A tryptophan sits on a beta strand of our target, an MmcQ/YjbR family DNA-binding protein from Alphaproteobacteria. It shares the site with other aromatic rings, a few smaller hydrophobic side chains, and several lysines and arginines. Facing it is a helical minibinder of 69 residues.

The target sequence: MATLDDLRRLSLALPGAHEVTYKGAPWFNVGRKTFALVWNDRAVLKLDRAHQDLLFEIRPDVFQPCKVATVHWSYVDLAALEDAELETLVREAWTQIVPKKVSRAAG

The starting binder: SDDERIERLRMHVLGFQYRFDEARSPAGKRAAARRFDAVLRSVRRQITPAALYDWREVRRTFEEYVADN

Predicted starting complex, target first:
């Protein structure tokens, strides 16, 4: 069962990641881009769009759409995840916002 | 409330960044920036002086993001 502390730990372990906190709600960024945050007291990840759409279909109890302008990111029920699952998803989110050469070098 | 307006403004920044990054042309990037600037100005008119520091912080983040591109 993953927690907000697990989300923070896994996010901050990634190259270039840092936290900006807004009244107790952390946002996890690389530079000026965000890959994970807390919004409406829920974890939100910027996942690969095709993977996210599949998750909404096959695991709708864990992953739900979180509207960001004209697109959706994913609300994630952390309590429904094991740490290894969360780590994989957080790394995926990080890869959405970093340059490809940075993500390959880290890999 | 001021807090709610600032929180929504921060979420609008995420939408702006997504559109700005996905835009394949300078014109598309400018359109994304103009859309967010309109939101920024609208929120400015709605908040009290107590929220100006946070509003200016969001404005600075936006301006820096545009400049880095």
């Amino acid at each position: 069962m993953a927690t907000l502390d697990d989300l923070r730990r896994l996010s901050l372990a990634l190259p270039g990641a840092h936290e900006v906190t807004y009244k107790g709600a952390p946002w996890f960024n690389v530079g000026r881009k965000t890959f994970a945050l807390v919004w409406n007291d829920r974890a939100v990840l910027k996942l690969d769009r095709a993977h996210q759409d599949l998750l909404f279909e096959i695991r709708p109890d864990v992953f739900q759409p979180c509207k960001v302008a004209t697109v959706h990111w994913s609300y994630v029920d952390l309590a429904a995840l094991e740490d290894a699952e969360l780590e994989t998803l957080v790394r995926e989110a990080w890869t959405q916002i970093v340059p490809k050469k940075v993500s390959r070098a880290a890999g | 409330s001021d807090d709610e307006r600032i929180e929504r403004l921060r979420m609008h920044v995420l939408g702006f960044q997504y559109r700005f990054d996905e835009a394949r042309s300078p014109a598309g990037k400018r359109a994304a920036a103009r859309r967010f600037d309109a939101v920024l100005r609208s929120v400015r008119r709605q908040i009290t002086p107590a929220a100006l520091y946070d509003w200016r912080e969001v404005r600075r983040t936006f301006e820096e993001y545009v400049a880095d591109n």

Every structure and binding effect described here comes from a prediction model, and none was measured in a lab. Each design makes substitutions in the current lead, the best binder so far, beginning with the starting sequence.

## Design 1: D3Q, E64T, Y65D

The binder's Asp3 and Glu64 form salt bridges with target Lys23 and Arg32, respectively, while Tyr65 rests against Arg32 and Lys33. How does a design with D3Q, E64T and Y65D compare with the current lead?

It falls far short in predicted binding, and the model cannot place it reliably. Losing two salt bridges and an aromatic contact is a plausible cause, though their effects cannot be separated.

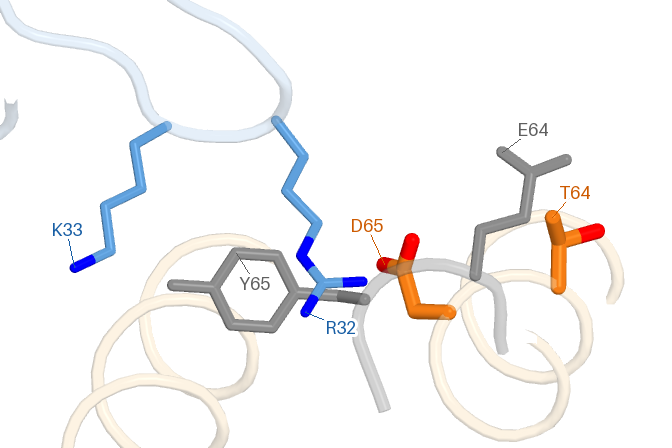
Y65D and E64T beside target Arg32 and Lys33, with old side chains in gray, new ones in orange and target residues in blue. Throughout, dashed lines are the polar contacts of just the one model drawn; the text goes by what most predictions agree on, which may be fewer bonds.

## Design 2: D3Y, R10F, Y18V

Binder Asp3 pairs with target Lys23, Arg10 lies against target Tyr22 and Trp27, and Tyr18 meets target Val71. What should we expect from D3Y, R10F and Y18V?

Binding is likely to be severely impaired, and no dependable pose emerges. Exchanging two charged interface residues for rings may be responsible.

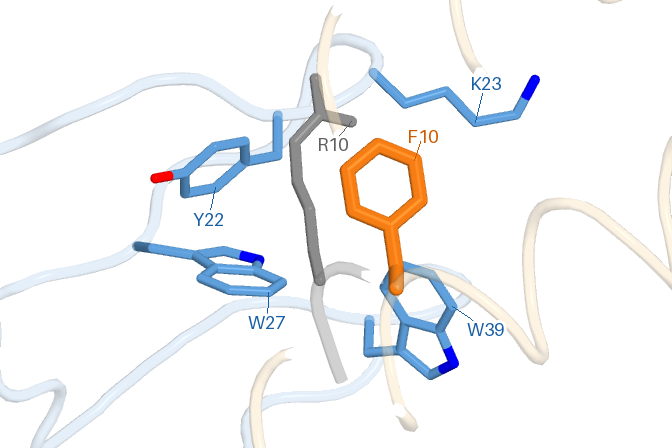
R10F with target Tyr22, Lys23, Trp27 and Trp39.

## Design 3: E7R, R8Q, R10K

Binder Glu7 leans on target Trp39, which Arg8 only grazes, and Arg10 covers target Tyr22 and Trp27. Do E7R, R8Q and R10K amount to a downgrade?

Yes, a large predicted downgrade, with the binder's placement uncertain. Arginine at position 7 may be unwelcome near target Lys23, and lysine lacks the flat guanidinium group that suits arginine to aromatic neighbors.

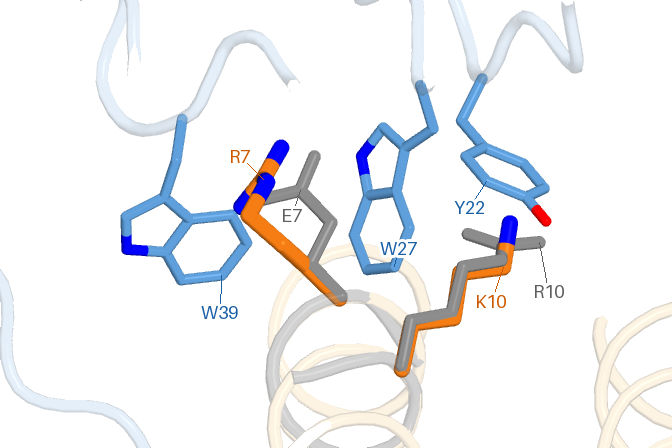
E7R and R10K, overlaid on the earlier pose, with target Tyr22, Trp27 and Trp39.

## Design 4: M11L, L14A, V43I

Binder Met11 contacts target Trp27 and Trp39, Leu14 nestles among target Trp27, Leu37 and Trp73, and Val43 has no lasting contact. Would a design with M11L, L14A and V43I be preferred?

No, the current lead is predicted to bind far better, and the variant finds no convincing pose. Alanine probably leaves a hydrophobic hollow unfilled, although the other substitutions may contribute.

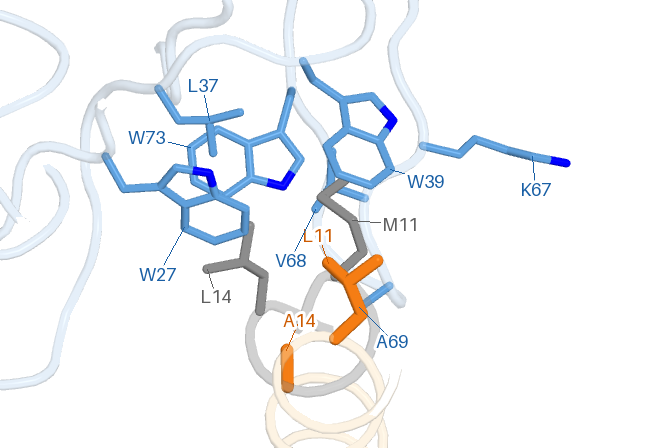
M11L and L14A among target residues including Trp27, Leu37, Trp39 and Trp73.

## Design 5: R10Q

R10Q changes only the binder arginine that lies against target Tyr22 and Trp27. Is binding diminished?

Yes, predicted binding drops sharply, leaving no trustworthy pose. Position 10 therefore matters by itself, perhaps because the shorter, neutral glutamine offers these rings neither a positive charge nor a broad face.

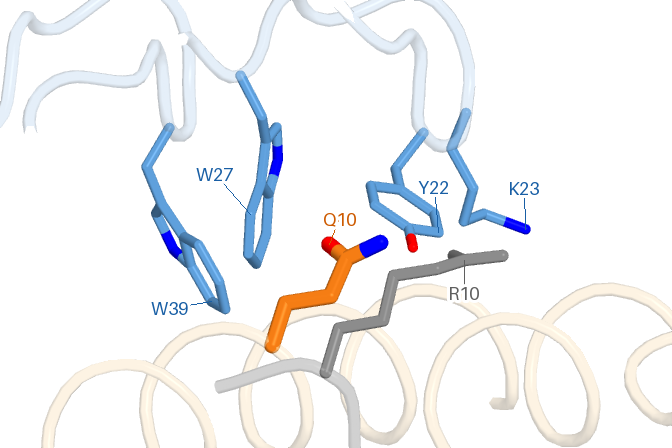
R10Q with target Tyr22, Lys23, Trp27 and Trp39.

## Design 6: E7Q, G15A, Y65D

Binder Glu7 touches target Trp39, Gly15 skims target Val68 and Ala69, and Tyr65 lies along target Arg32 and Lys33. Do E7Q, G15A and Y65D do anything to binding?

Yes, they greatly weaken it in the model, which settles on no clear arrangement. Y65D also appears in design 1, making it a suspect, but it is never tested alone.

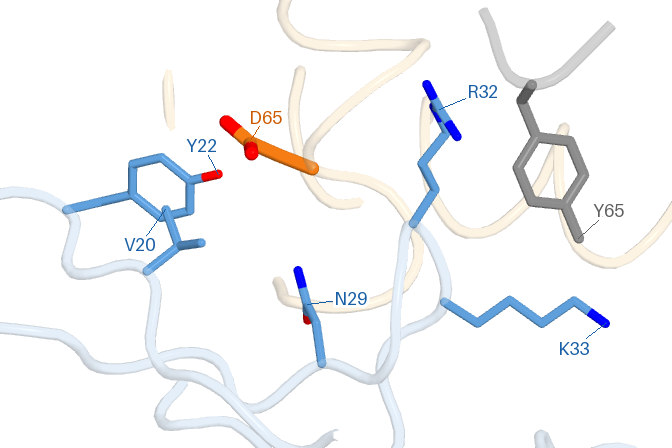
Y65D, overlaid on the earlier pose, near target residues including Tyr22, Arg32 and Lys33.

## Design 7: Y18S, R19S

Binder Tyr18 presses against target Val71, and Arg19 brushes target Thr70. How does a design with Y18S and R19S measure up?

It far outperforms the starting binder in predicted binding and becomes the current lead. Ser18 just reaches target Lys46, and Ser19 has no regular partner. Elsewhere, binder Met11 gains target Leu37, and Leu14 gains target Val71. Removing bulk may let the helix seat these hydrophobic residues better.

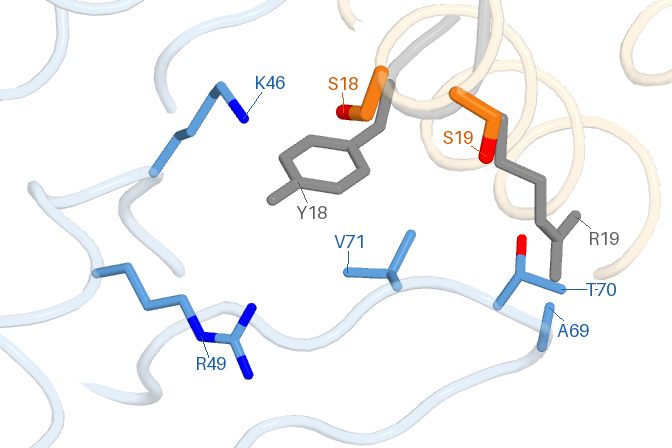
Y18S and R19S with target Lys46, Arg49, Ala69, Thr70 and Val71.

## Design 8: H12S, F16L

Binder His12 sits against Ala69 in a target loop, and Phe16 grazes the neighboring Thr70. What is the expected result of H12S and F16L?

Binding is likely impaired. Both new side chains only skim the loop. Binder Leu14 shifts from target Val71 toward Thr34 and Leu37, and binder Gln17 and Tyr65 lose contacts with target Arg32. The original pair may help keep the helix aligned.

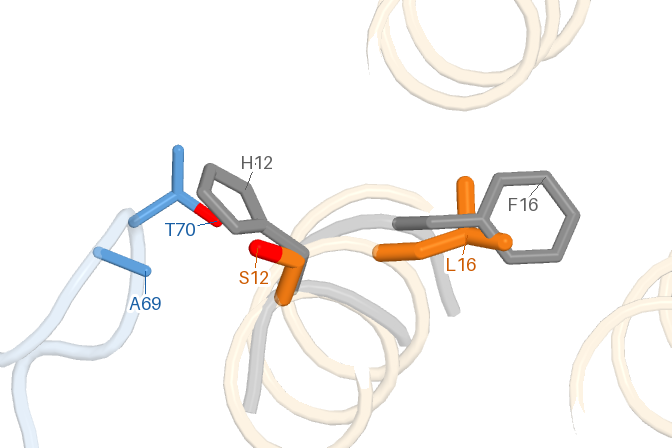
H12S and F16L beside target Ala69 and Thr70.

## Design 9: F16Y

F16Y adds a hydroxyl to a binder ring that scarcely reaches target Thr70. Is this a step down?

Yes, the prediction is a downgrade. Tyr16 makes the same faint contact, and binder Leu14 picks up target Thr34. The contacts do not explain the loss.

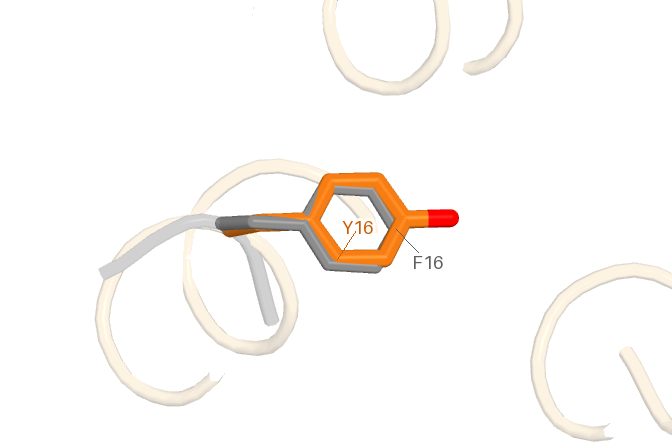
F16Y, with no target residue close enough to draw.

## Design 10: R8L

In the current lead, Arg8 rests on target Trp39. Would R8L be the better choice for engaging the target?

No, the current lead binds much better in the model. Leu8 hardly reaches Trp39, and binder Met11 and Leu14 both lose target Val71 as their packing rearranges. The cost may come from this wider disturbance of the hydrophobic center.

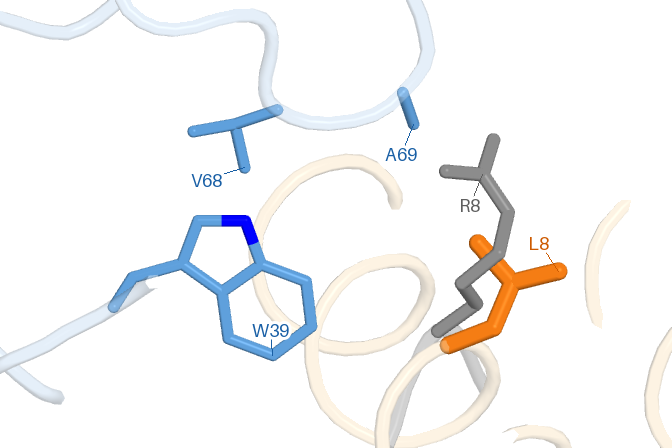
R8L with target Trp39, Val68 and Ala69.

## Design 11: S18D

Binder Ser18 makes only glancing contact with target Lys46. Does S18D diminish binding?

No, predicted binding is enhanced, and this design becomes the current lead. Asp18 forms a salt bridge with Lys46 and a hydrogen bond to target Trp73. A short acidic side chain seems to complement the lysine without restoring tyrosine's bulk.

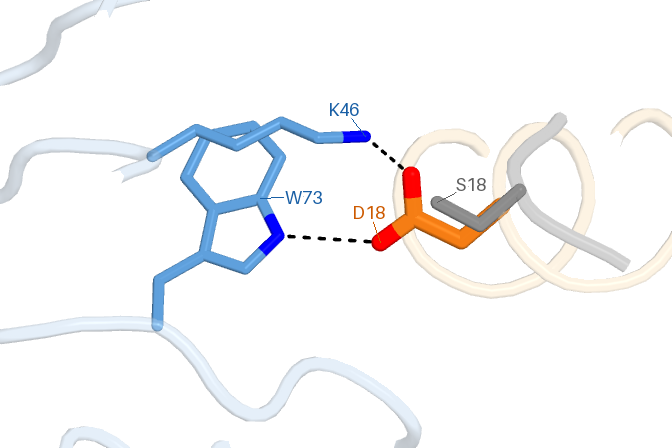
S18D with target Lys46 and Trp73.

## Design 12: L14W, G15Q

Binder Leu14 now fits among target Trp27, Thr34, Val71 and Trp73, while Gly15 passes close to target Thr70 and Val71. Do L14W and G15Q make any difference?

Yes, they drastically weaken predicted binding, and the pose becomes unreliable. Both add bulk where the helix approaches the target closely, so crowding is a likely reason.

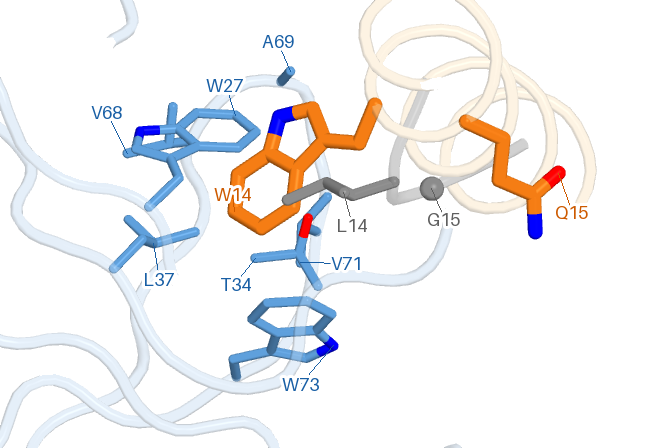
L14W and G15Q among target residues including Trp27, Thr34, Val71 and Trp73.

## Design 13: E7M, S19R, T61E

Binder Glu7 touches target Trp39, while Ser19 and Thr61 have no consistent partners. How does a design with E7M, S19R and T61E compare?

It is predicted to outperform the current lead, and all three substitutions carry forward. Met7 spreads across target Tyr22, Lys23, Trp27 and Trp39, whereas Arg19 and Glu61 make only faint contacts. Binder Arg10 gains a hydrogen bond to target Tyr22 and Asp54 a salt bridge to target Lys23, though Asp18 loses its bond to target Trp73. Flexible, nonpolar methionine looks well suited to these rings, but no design isolates its contribution.

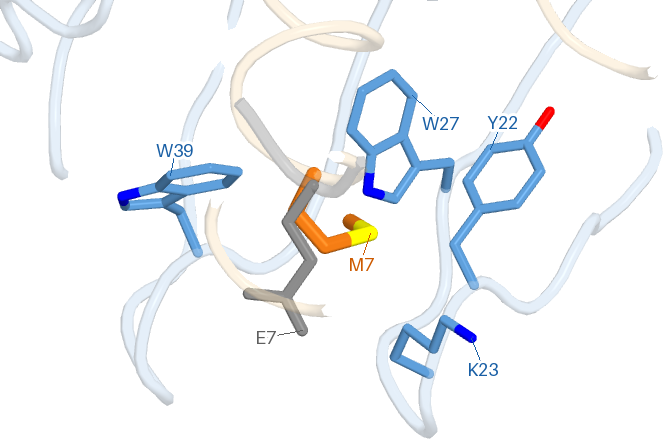
E7M with target Tyr22, Lys23, Trp27 and Trp39.

## Design 14: M11F

Binder Met11 lies among target Trp27, Trp39, Val68 and Val71. What outcome should we expect from M11F?

Binding is likely comparable, so methionine stays. Phe11 keeps those partners and adds target Leu37, while binder Arg8 slips off Trp39. This pocket appears to accept either large hydrophobic side chain.

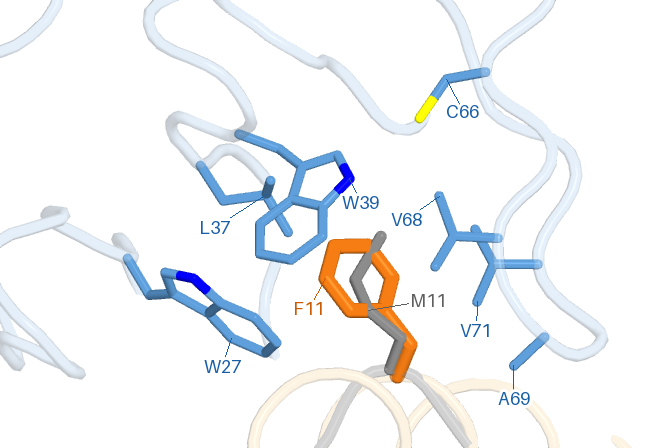
M11F among target residues including Trp27, Leu37, Trp39, Val68 and Val71.

## Design 15: M11Q, Q17D

Binder Met11 fills that same pocket, while Gln17 hydrogen-bonds to the backbone of target Arg32 and leans on Lys33. Should M11Q with Q17D count as a downgrade?

Yes, a steep one in the prediction. Gln11 loses target Trp27 and Val71. Asp17 trades the backbone bond for a salt bridge to Arg32, while binder Glu64 and Asp68 lose theirs. A polar group in the pocket and competition for one arginine could both hurt.

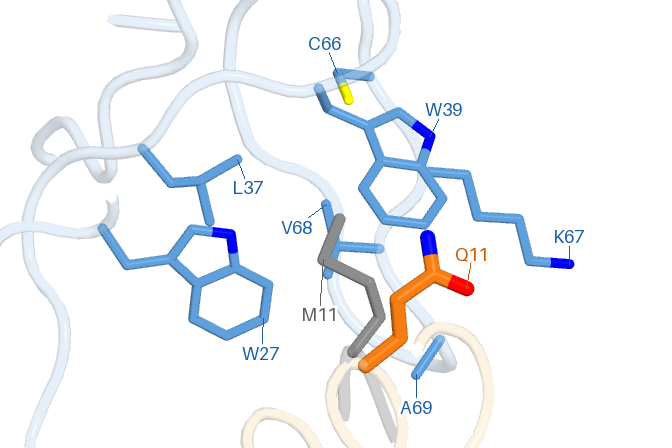
M11Q among target residues including Trp27, Leu37, Trp39 and Val68.

## Design 16: S1G

Ser1, at the binder's tip, makes no sustained contact with the target. Would S1G be preferred?

No, neither version is predicted to bind better, and serine stays. Glycine also has no partner, which probably explains the tie.

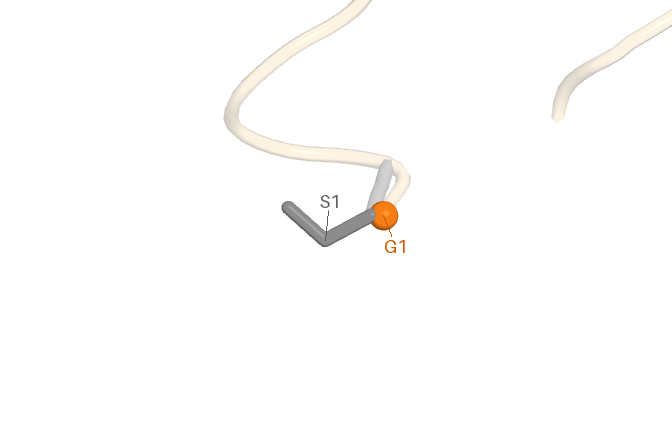
S1G, with no target residue near enough to show.

## Design 17: R10F

Binder Arg10 now hydrogen-bonds to target Tyr22 while lying against it and Trp27. Is binding reduced by R10F?

Yes, modelled binding is diminished. Phe10 touches both rings but cannot make the hydrogen bond, and a new salt bridge from binder Glu61 to target Arg32 does not make up the difference. Arginine's charged, hydrogen-bonding tip seems to offer more than packing alone.

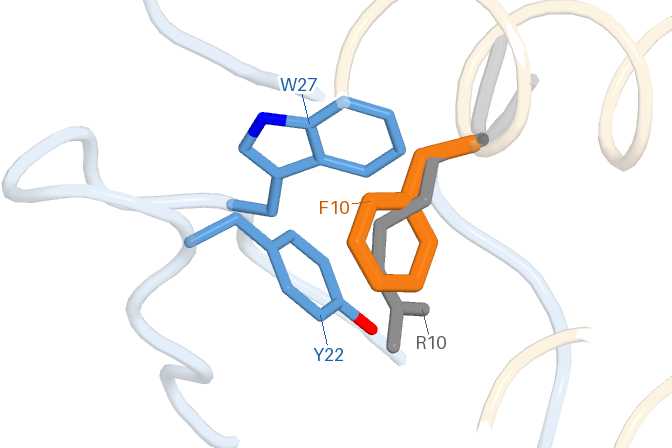
R10F beside target Tyr22 and Trp27.

## Design 18: R19E, E64V

Binder Arg19 brushes target Thr70, and Glu64 forms a salt bridge with target Arg32. Do R19E and E64V affect binding at all?

Not really: the prediction is neutral, and the current lead stands. Glu19 has no stable contact, while Val64 rests against Arg32. That packing, with binder Asp68 still pairing with the arginine, may cover for the lost bridge.

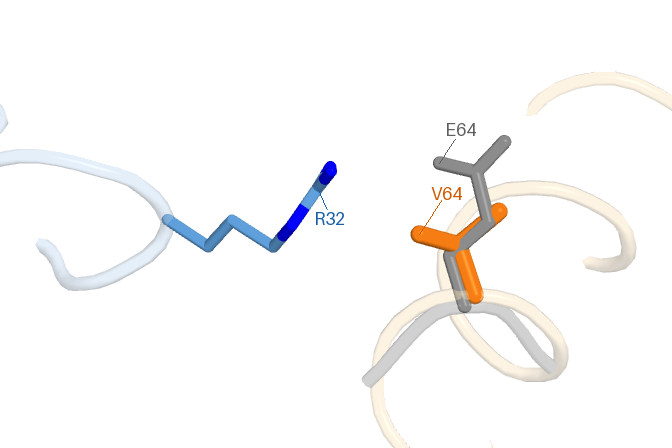
E64V beside target Arg32.

## Design 19: R8Q

Binder Arg8 lies against target Trp39. How does R8Q compare with the current lead?

It matches closely in predicted affinity and is not adopted. Gln8 lightly touches target Trp39, Val68 and Ala69, with no other contacts changing. Given leucine's poor showing in an earlier lead, polarity may matter more here than charge or close packing.

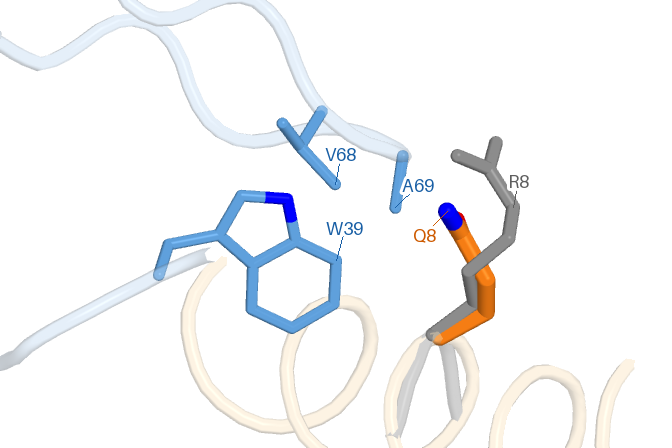
R8Q with target Trp39, Val68 and Ala69.

## What this target wants

The best binder overall is design 13, which is predicted to bind far better than the start. Its net substitutions are E7M, Y18D and T61E.

Its sequence: SDDERIMRLRMHVLGFQDRFDEARSPAGKRAAARRFDAVLRSVRRQITPAALYDWREVRREFEEYVADN

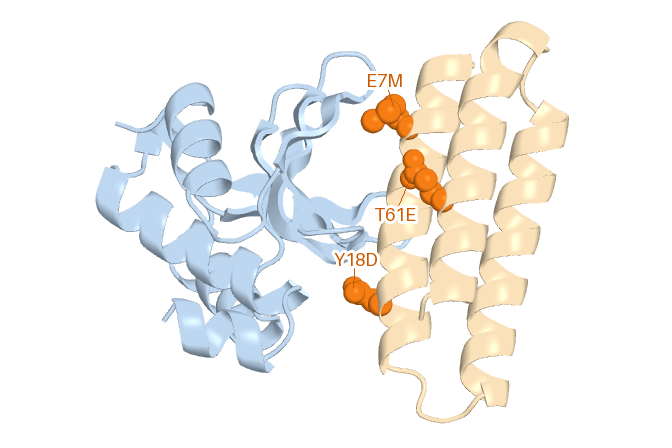
The final complex, with the target in pale blue, the binder in pale orange and side chains that differ from the start as orange spheres.

The predictions favor a hydrophobic stripe along the binder's first helix, with Met7, Met11 and Leu14 gathered around target Trp27 and its neighbors. Position 11 takes methionine or phenylalanine. Leucine looks the safest size at 14, although its smaller and larger replacements both come with other substitutions. Beside the stripe, position 10 favors arginine, which combines contact with the rings and a hydrogen bond to target Tyr22.

Around this center, the favored design answers the target's positive charges with acids. The clearest evidence is for binder Asp18 facing target Lys46. Binder Asp3 and Asp54 also pair with target Lys23, Asp21 with target Lys33, Glu22 with target Arg49, and Glu64 and Asp68 with target Arg32. Not every bridge appears essential, since binder position 64 tolerates a change, as do 1 and 19.

In the binder, the predictions argue against leucine at 8, glutamine or phenylalanine at 10, and tyrosine at 16. More tentatively, because the evidence comes from combined substitutions, they discourage a polar residue at 11, extra bulk at 14, 15 or 18, and aspartate in place of Tyr65.